# Design review: a nanobody against a Penicillium AB hydrolase-1 domain-containing protein

Target, an AB hydrolase-1 domain-containing protein from Penicillium: MTQPPSLYPNEVLTTIAEYPTLYNFQPSTTNSTKPLIICIPGSIHLARIFYGHTPQNFLTHHLNGRGFNVLSISYPIESTPPTMPPTAPHFRIKDWGLQAATTAKMVIEQHALPASVILVGWSMGGRVLVPFTTSARDLGLHVELFISFAGTPGISGIRPNRYTGKGGGDGTFE

Starting nanobody, numbered sequentially rather than by an antibody scheme: QVQLVESGGGLVQAEGSLRLSCLVSGDISGIVMLGWYRQAPGKQREFVARIYVGDIIDYADSVRGRFTISKDNSKKTLYLQMGSLQPEDTAVYYCRLLTRDDYWGQGTQVTVSS

The predicted pose of the binder on its target:
Amino acid sequence: MTQPPSLYPNEVLTTIAEYPTLYNFQPSTTNSTKPLIICIPGSIHLARIFYGHTPQNFLTHHLNGRGFNVLSISYPIESTPPTMPPTAPHFRIKDWGLQAATTAKMVIEQHALPASVILVGWSMGGRVLVPFTTSARDLGLHVELFISFAGTPGISGIRPNRYTGKGGGDGTFE
Amino acid sequence: QVQLVESGGGLVQAEGSLRLSCLVSGDISGIVMLGWYRQAPGKQREFVARIYVGDIIDYADSVRGRFTISKDNSKKTLYLQMGSLQPEDTAVYYCRLLTRDDYWGQGTQVTVSS
């Protein structure tokens, strides 16, 4: 029996759409009618790159300050020490889209949020757009906007695996 | 065809207990949430308890500690164990299944007498 993983604040590890799912929901500090921002990482990172252990240095903190609720969703990916099981051989981009959209629907219902979302994809995470949008539409969610950081810089406070921040190489998000 | 059939309602004395069941039938995929709601005479329907996908459970403050929601996936049945019942719990209780579609049962009457 493996020891349960140590989770970051506001993380939930569960099973959604038949796959292990690690997600983090950070509510806005103000009452917000803005779309829920949904952050999807690249193929080699947990979604922790968006919210970190110490939130002040991460995208989620800044978006919360702008009145957005933020949901960051990981798919099964090997990490050290293990938090998530490895990606299953049958896990495909459409499964990722369904997992993410189902998680978003659940969070929207749980927190009585508007059914409007903005999808943010880091690197390979941008490939989730079509399957996410398809599943989201089926679940009554409206995707207002998609923002892709494909091939573009790391996030402050996390060492990007193969990308560096634009504007200096210090890993700051731009 | 998705159908939700509640059962287990009835008349019970204050401080009594009831167990509601909701049998879910039909071809079901993409479950987001299963839950119990209730509507008392002259009031709007209100949330009671729900299980989200991933087995995350939520209760209304008015029932926390007294009611327990559970499910049996093999029997396709959602349960609500209601304890320490009070006259204020008198209502029609509805089962809800949320997928891409929002399904409601016909309801079962619970009446709590003093």

All structures and outcomes described here were predicted by computation, and none was measured in an experiment.

## Step 1: Positions 32, 98 and 100

The nanobody's valine 32 was changed to threonine, leucine 98 to tryptophan and arginine 100 to tyrosine. Val32 had rested on target Lys105 and Met106, Leu98 lay against Lys105 and Glu109, and Arg100 grazed Asp138 and Leu139. Predicted affinity fell sharply, and the starting design remained the reference. No reliable binding arrangement emerged, so contacts could not identify the cause.

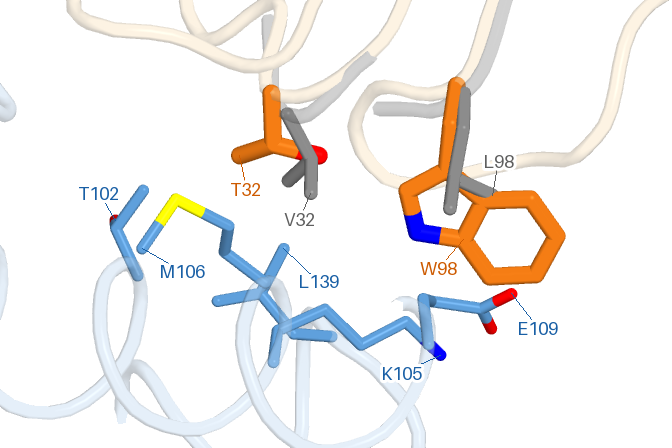
Leucine 98 to tryptophan and valine 32 to threonine, overlaid on the earlier pose, with old side chains gray, new ones orange and target residues, including Lys105, Met106 and Glu109, blue. Here and below, any dashes link polar atoms that lie close in one sampled model; the text goes by what most predictions agree on, which may be fewer bonds.

## Step 2: Position 52

Tyrosine 52 to tryptophan replaced a CDR2 ring that touched target Met106 and Gln110 and hydrogen-bonded to the Gln110 backbone. The variant came out ahead in the prediction and became the reference. Trp52 covered Met106, Glu109 and Gln110. Broader coverage of this helix may have outweighed losing the hydrogen bond, the binder's Arg96 salt bridge to Glu109 and its Leu98 contact with Lys105.

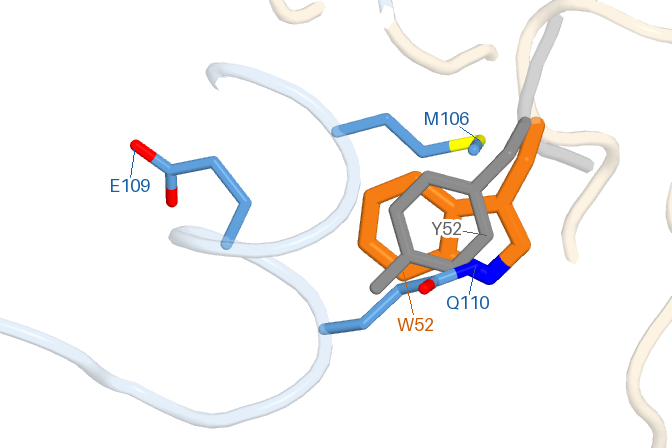
Tyrosine 52 to tryptophan beside target Met106, Glu109 and Gln110.

## Step 3: Positions 56, 98 and 99

This step changed isoleucine 56 to glutamine, leucine 98 to valine and threonine 99 to valine. The old residues touched target Met106, Glu109 and, faintly, Lys105, respectively. Predicted affinity was much lower, and the set was dropped. The binder could not be placed reliably. A polar amide may suit Met106 poorly, though no substitution was isolated.

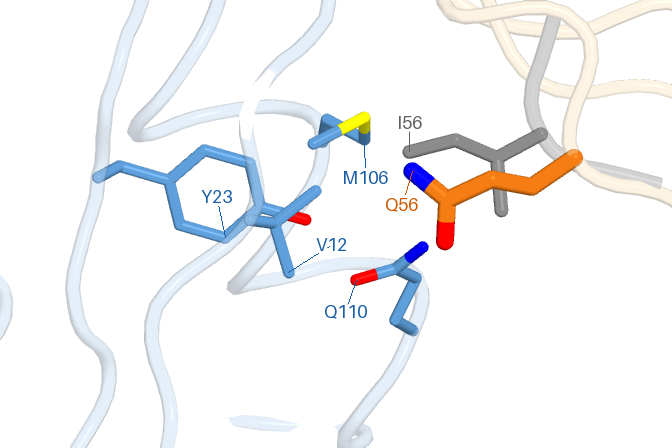
Isoleucine 56 to glutamine near target Val12, Tyr23, Met106 and Gln110.

## Step 4: Positions 53, 54 and 100

Valine 53 to proline came with glycine 54 to phenylalanine and arginine 100 to isoleucine. Val53 sat on target Thr102 and Met106, while the Gly54 backbone hydrogen-bonded to strand residues Thr14 and Thr15. In the reference, Arg100 bonded to the target's Arg137 backbone and lay along Asp138, Leu139 and Gly140. The variant came out far behind in the prediction and was discarded. It had no dependable pose, perhaps because proline and phenylalanine distorted the CDR2 turn.

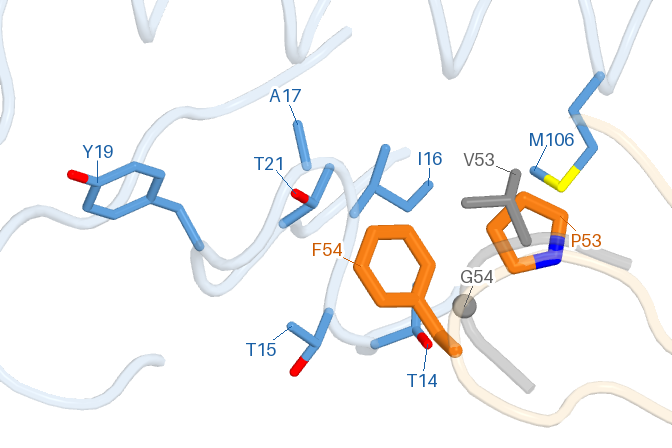
Glycine 54 to phenylalanine and valine 53 to proline, overlaid on the earlier pose near target Thr14, Thr15, Ile16 and Met106.

## Step 5: Positions 52, 98 and 99

The substitutions were tryptophan 52 to tyrosine, leucine 98 to asparagine and threonine 99 to glutamine. Trp52 had covered target Met106, Glu109 and Gln110, Leu98 touched Glu109, and Thr99 brushed Lys105. Predicted affinity was about level, so the reference stayed. Tyr52 kept the same partners, Asn98 hydrogen-bonded to Glu109, and the Gln99 and Arg100 backbones bonded to Lys105. The Arg96 salt bridge returned, but binder Asp102 approached the like-charged Glu109. That repulsion and the smaller ring may have offset the added bonds.

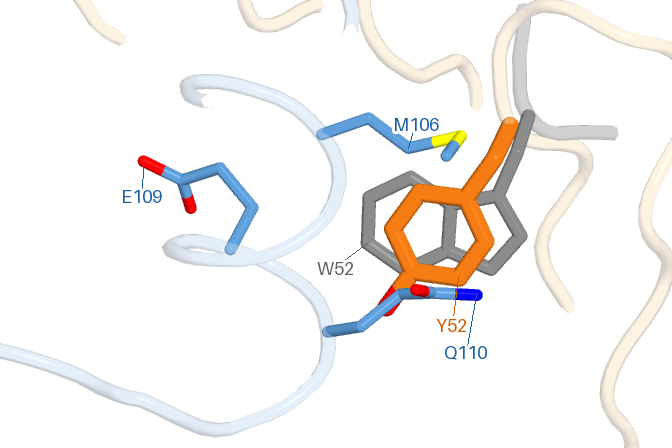
Tryptophan 52 to tyrosine beside target Met106, Glu109 and Gln110.

## Step 6: Position 53

Valine 53 to isoleucine added one carbon to a side chain lying against target Thr102 and Met106. It was expected to reduce affinity greatly and was not kept. No convincing complex was modelled, suggesting that this site had little spare room.

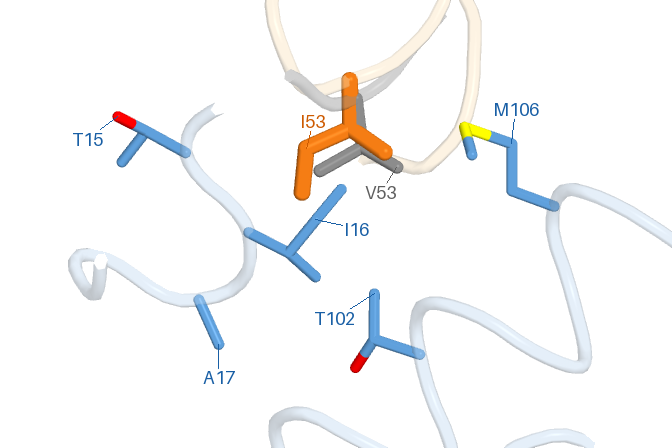
Valine 53 to isoleucine near target Ile16, Thr102 and Met106.

## Step 7: Positions 54 and 100

Glycine 54 to serine was paired with arginine 100 to leucine. Gly54 had bonded to target Thr14 and Thr15, and Arg100 contacted Arg137 through Gly140. Predicted affinity fell steeply, leaving the reference in place. The pose was too uncertain to show whether losing glycine's backbone freedom or arginine's polar reach mattered more.

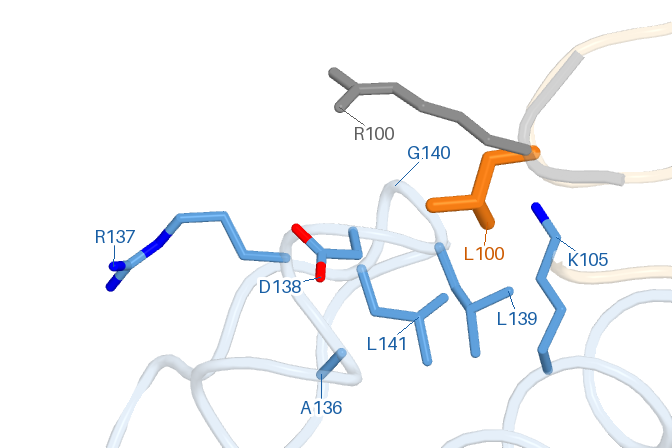
Arginine 100 to leucine, overlaid on the earlier pose near target Arg137 through Gly140.

## Step 8: Positions 53 and 100

Valine 53 to threonine and arginine 100 to lysine altered the contact with target Thr102 and Met106 and that with Arg137 through Gly140. The pair was expected to hurt badly and was set aside. Thr53 touched target Ile16 instead, and Lys100 only skimmed Asp138 and Leu139. Replacing a methyl with a hydroxyl beside Met106 was plausibly costly, although it was not tested alone.

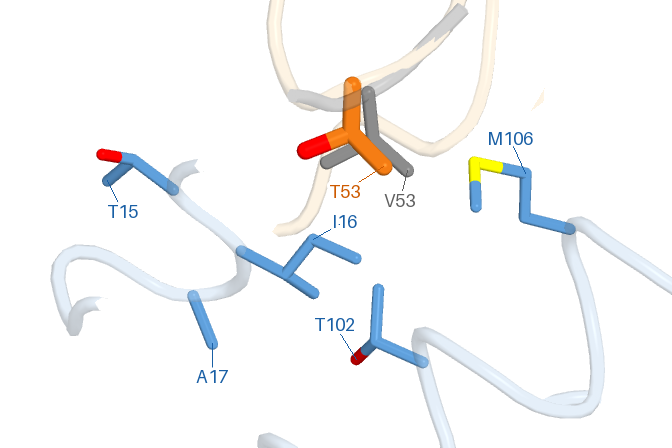
Valine 53 to threonine near target Ile16, Thr102 and Met106.

## Step 9: Positions 30 and 32

In CDR1, glycine 30 to aspartate accompanied valine 32 to isoleucine. Gly30 had grazed target Leu139, and Val32 rested on Lys105 and Met106. Predicted affinity hardly moved, and neither substitution was retained. Asp30 found no lasting partner, while Ile32 kept valine's contacts, consistent with their similar nonpolar, branched shapes.

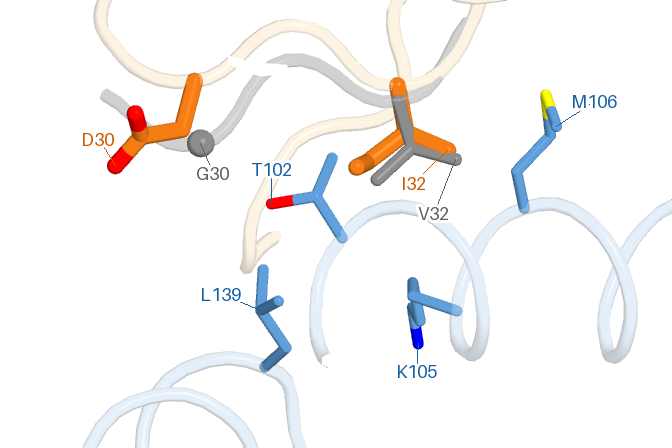
Valine 32 to isoleucine and glycine 30 to aspartate near target Lys105, Met106 and Leu139.

## Step 10: Position 32

Valine 32 to threonine was made alone, at the contact with target Lys105 and Met106. The variant came out far behind in the prediction and was dropped. It lacked a reliable pose. Because threonine nearly matches valine in shape, its polarity was the likely problem, and this substitution could have sufficed for the loss in step 1.

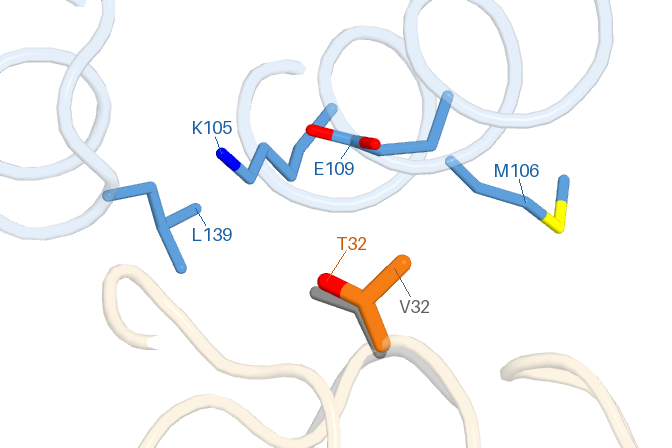
Valine 32 to threonine, overlaid on the earlier pose beside target Lys105 and Met106.

## Step 11: Position 32

Valine 32 to leucine offered target Lys105 and Met106 a different nonpolar neighbour. Predicted affinity was far lower, so valine stayed. The binder's placement became uncertain. Valine and isoleucine both branch at the first side-chain carbon, whereas leucine branches farther out, so shape probably mattered alongside hydrophobicity.

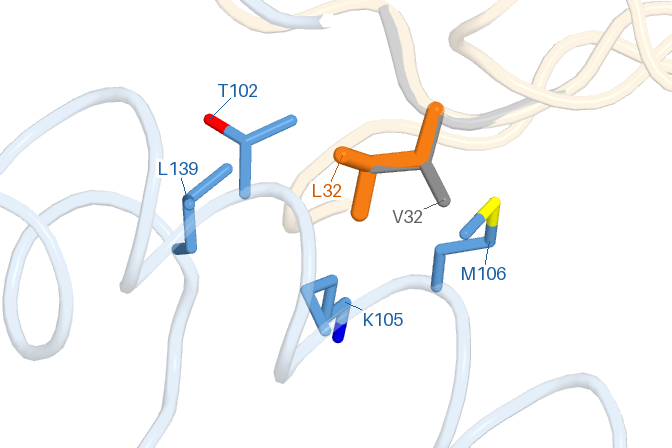
Valine 32 to leucine, overlaid on the earlier pose near target Thr102, Lys105 and Met106.

## Step 12: Positions 32, 52 and 54

This step combined valine 32 to isoleucine, tryptophan 52 to phenylalanine and glycine 54 to serine. Val32 and Trp52 had shared the target helix around Met106, while Gly54 bonded to Thr14 and Thr15. Predicted affinity fell, and the reference held. Ile32 and Phe52 kept their predecessors' partners, but Ser54 leaned on Thr14 and Met106 without the hydrogen bonds. The pose shifted, separating binder Val53 and Ile56 from Met106, and Arg100 from Leu139. The lost bonds made serine the likeliest suspect.

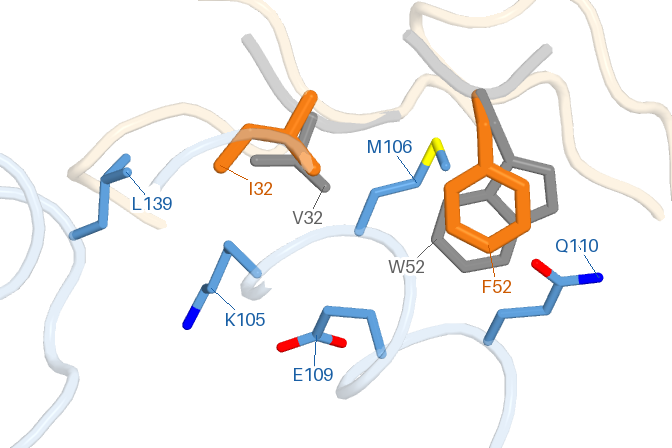
Tryptophan 52 to phenylalanine and valine 32 to isoleucine beside target Lys105, Met106, Glu109 and Gln110.

## Step 13: Position 56

Isoleucine 56 to phenylalanine put a ring where the binder had touched target Met106. It was expected to reduce affinity severely and was discarded. No trustworthy pose remained, possibly because the rigid ring was too bulky for the existing fit.

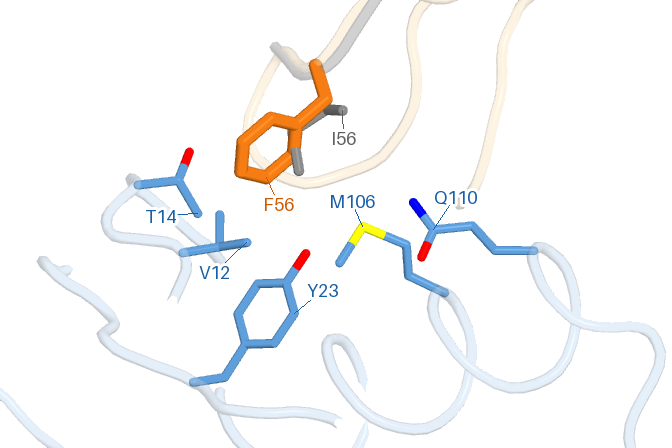
Isoleucine 56 to phenylalanine, overlaid on the earlier pose near target Val12, Tyr23 and Met106.

## Step 14: Positions 32, 56 and 99

Valine 32 to methionine joined isoleucine 56 to phenylalanine and threonine 99 to arginine. Val32 had touched target Lys105 and Met106, Ile56 met Met106, and Thr99 brushed Lys105. The combination came out behind in the prediction and was not adopted. In a different pose, Met32 lay on Asp138 and Leu139, Phe56 reached Thr15, Ile16 and Met106, and Arg99 grazed Asp138. The larger side chains apparently fitted only when the binder moved.

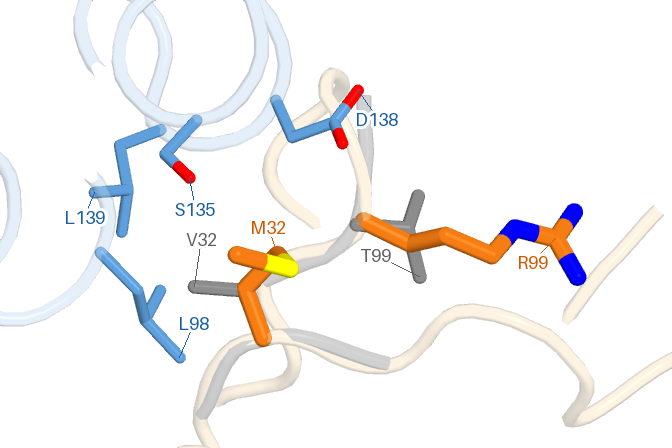
Valine 32 to methionine and threonine 99 to arginine near target Asp138 and Leu139, with the old binder overlaid on the new pose.

## Step 15: Position 56

Isoleucine 56 to arginine introduced a charge at the contact with target Met106. Predicted affinity fell a long way, and isoleucine was retained. Arg56 left Met106 and made only glancing contact with Gln110, probably because a long, charged side chain was ill suited to this nonpolar patch.

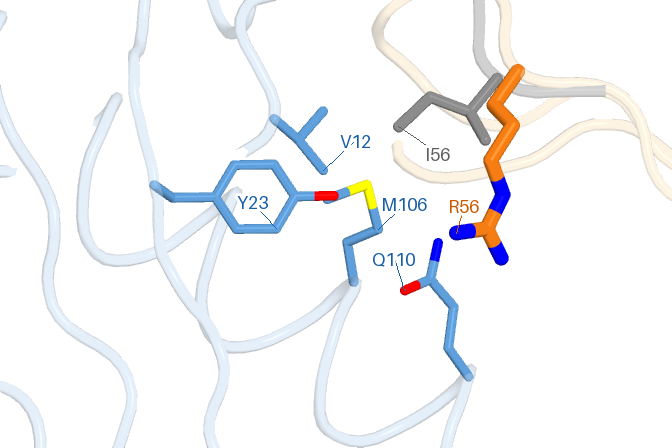
Isoleucine 56 to arginine near target Tyr23, Met106 and Gln110.

## Step 16: Position 56

Isoleucine 56 to leucine rearranged the branching of the side chain against target Met106. Predicted affinity was essentially unchanged, and the reference stood. Leu56 preserved the contact, suggesting that moderate size and hydrophobicity counted for more here than exact shape.

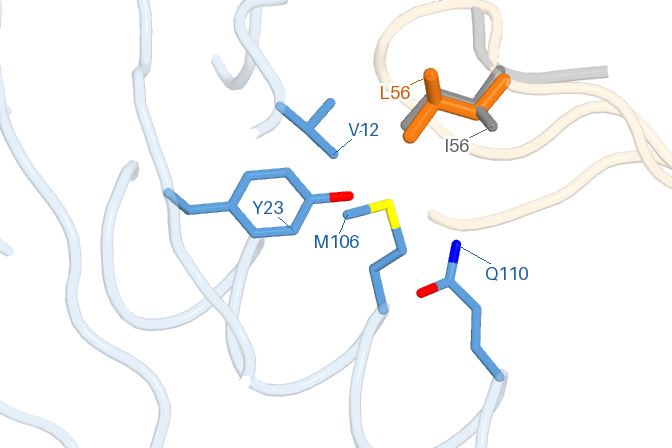
Isoleucine 56 to leucine near target Val12, Tyr23 and Met106.

## Step 17: Positions 52 and 100

Tryptophan 52 to phenylalanine was combined with arginine 100 to lysine. Trp52 had covered target Met106, Glu109 and Gln110, and Arg100 ran along Arg137 through Gly140. Predicted affinity rose, making this the reference. Phe52 kept all three partners, while Lys100 only brushed Asp138 and Leu139. Elsewhere, binder Arg50 bonded to the Gln110 backbone, Ile56 reached target Tyr23, and Arg96 regained its Glu109 salt bridge. The pair may have let the binder seat better. Both had appeared in losing sets, which strengthened suspicion of Thr53 in step 8 and Ser54 in step 12.

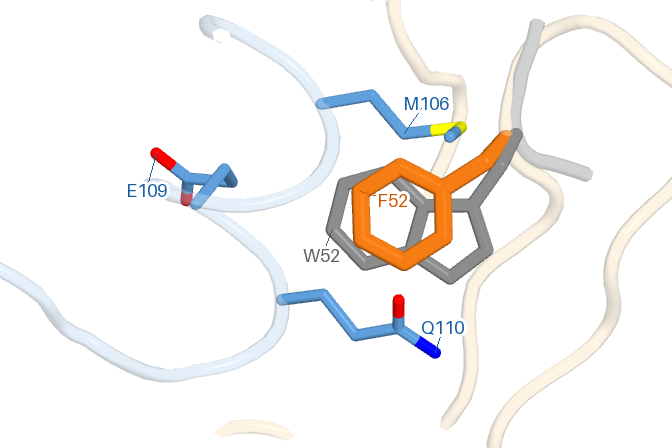
Tryptophan 52 to phenylalanine beside target Met106, Glu109 and Gln110.

## Step 18: Positions 29, 30 and 99

Serine 29 to tyrosine came with glycine 30 to isoleucine and threonine 99 to serine. Ser29 and Gly30 had no persistent target contact, and Thr99 grazed target Leu139. The set was expected to enhance affinity and became the reference. Ile30 settled against the target's Leu98, which Tyr29 touched lightly, and Ser99 skimmed Lys105 and Leu139. Binder Lys100 gained a backbone hydrogen bond to Lys105 and firmer contact with Asp138 and Leu139. Added nonpolar contact from CDR1 plausibly helped, but the three contributions were not separated.

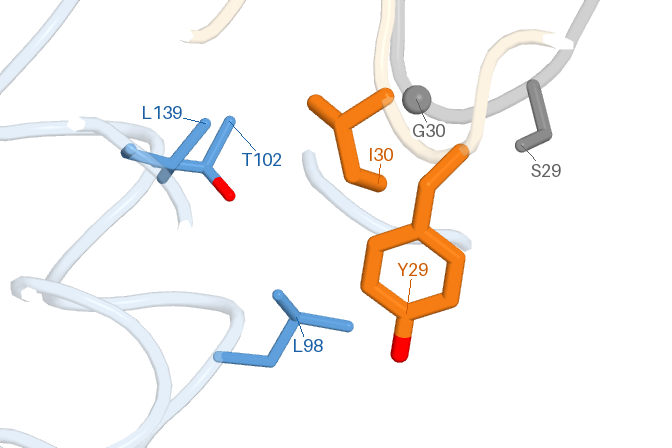
Serine 29 to tyrosine and glycine 30 to isoleucine near target Leu98, Thr102 and Leu139.

## The resulting design

The step 18 design was the best overall, with a confidently modelled interface and much higher predicted affinity than the start. It carried Tyr29, Ile30, Phe52, Ser99 and Lys100.

Final sequence: QVQLVESGGGLVQAEGSLRLSCLVSGDIYIIVMLGWYRQAPGKQREFVARIFVGDIIDYADSVRGRFTISKDNSKKTLYLQMGSLQPEDTAVYYCRLLSKDDYWGQGTQVTVSS

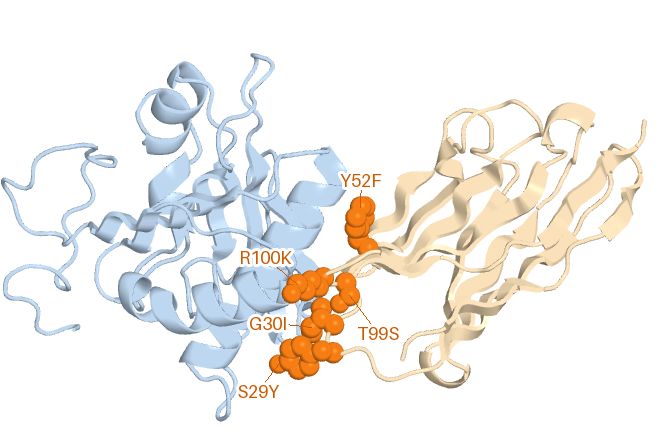
The whole final complex, with the target pale blue, the binder pale orange and side chains that differ from the start as orange spheres.

## What the predictions favored

The interface centred on target Met106, surrounded by binder positions 32, 52, 53 and 56. The predictions favored valine or isoleucine at 32, valine at 53, and isoleucine or leucine at 56. Only aromatic residues were tried at 52, where phenylalanine did best when paired with Lys100.

Polar contacts bordered this core: the binder's Gly54 backbone bonded to target Thr14, Arg50 to the Gln110 backbone, and Arg96 to Glu109. Binder Leu98 lay on Lys105 and Glu109. At the edges, the best design placed nonpolar Ile30 on target Leu98 and the long Lys100 along Asp138 through Gly140.

The clearest things to avoid were threonine or leucine at 32, isoleucine at 53, and phenylalanine or arginine at 56. On weaker evidence, drawn only from combined substitutions, the predictions also disfavored proline or threonine at 53, replacing Gly54, and uncharged residues at 100.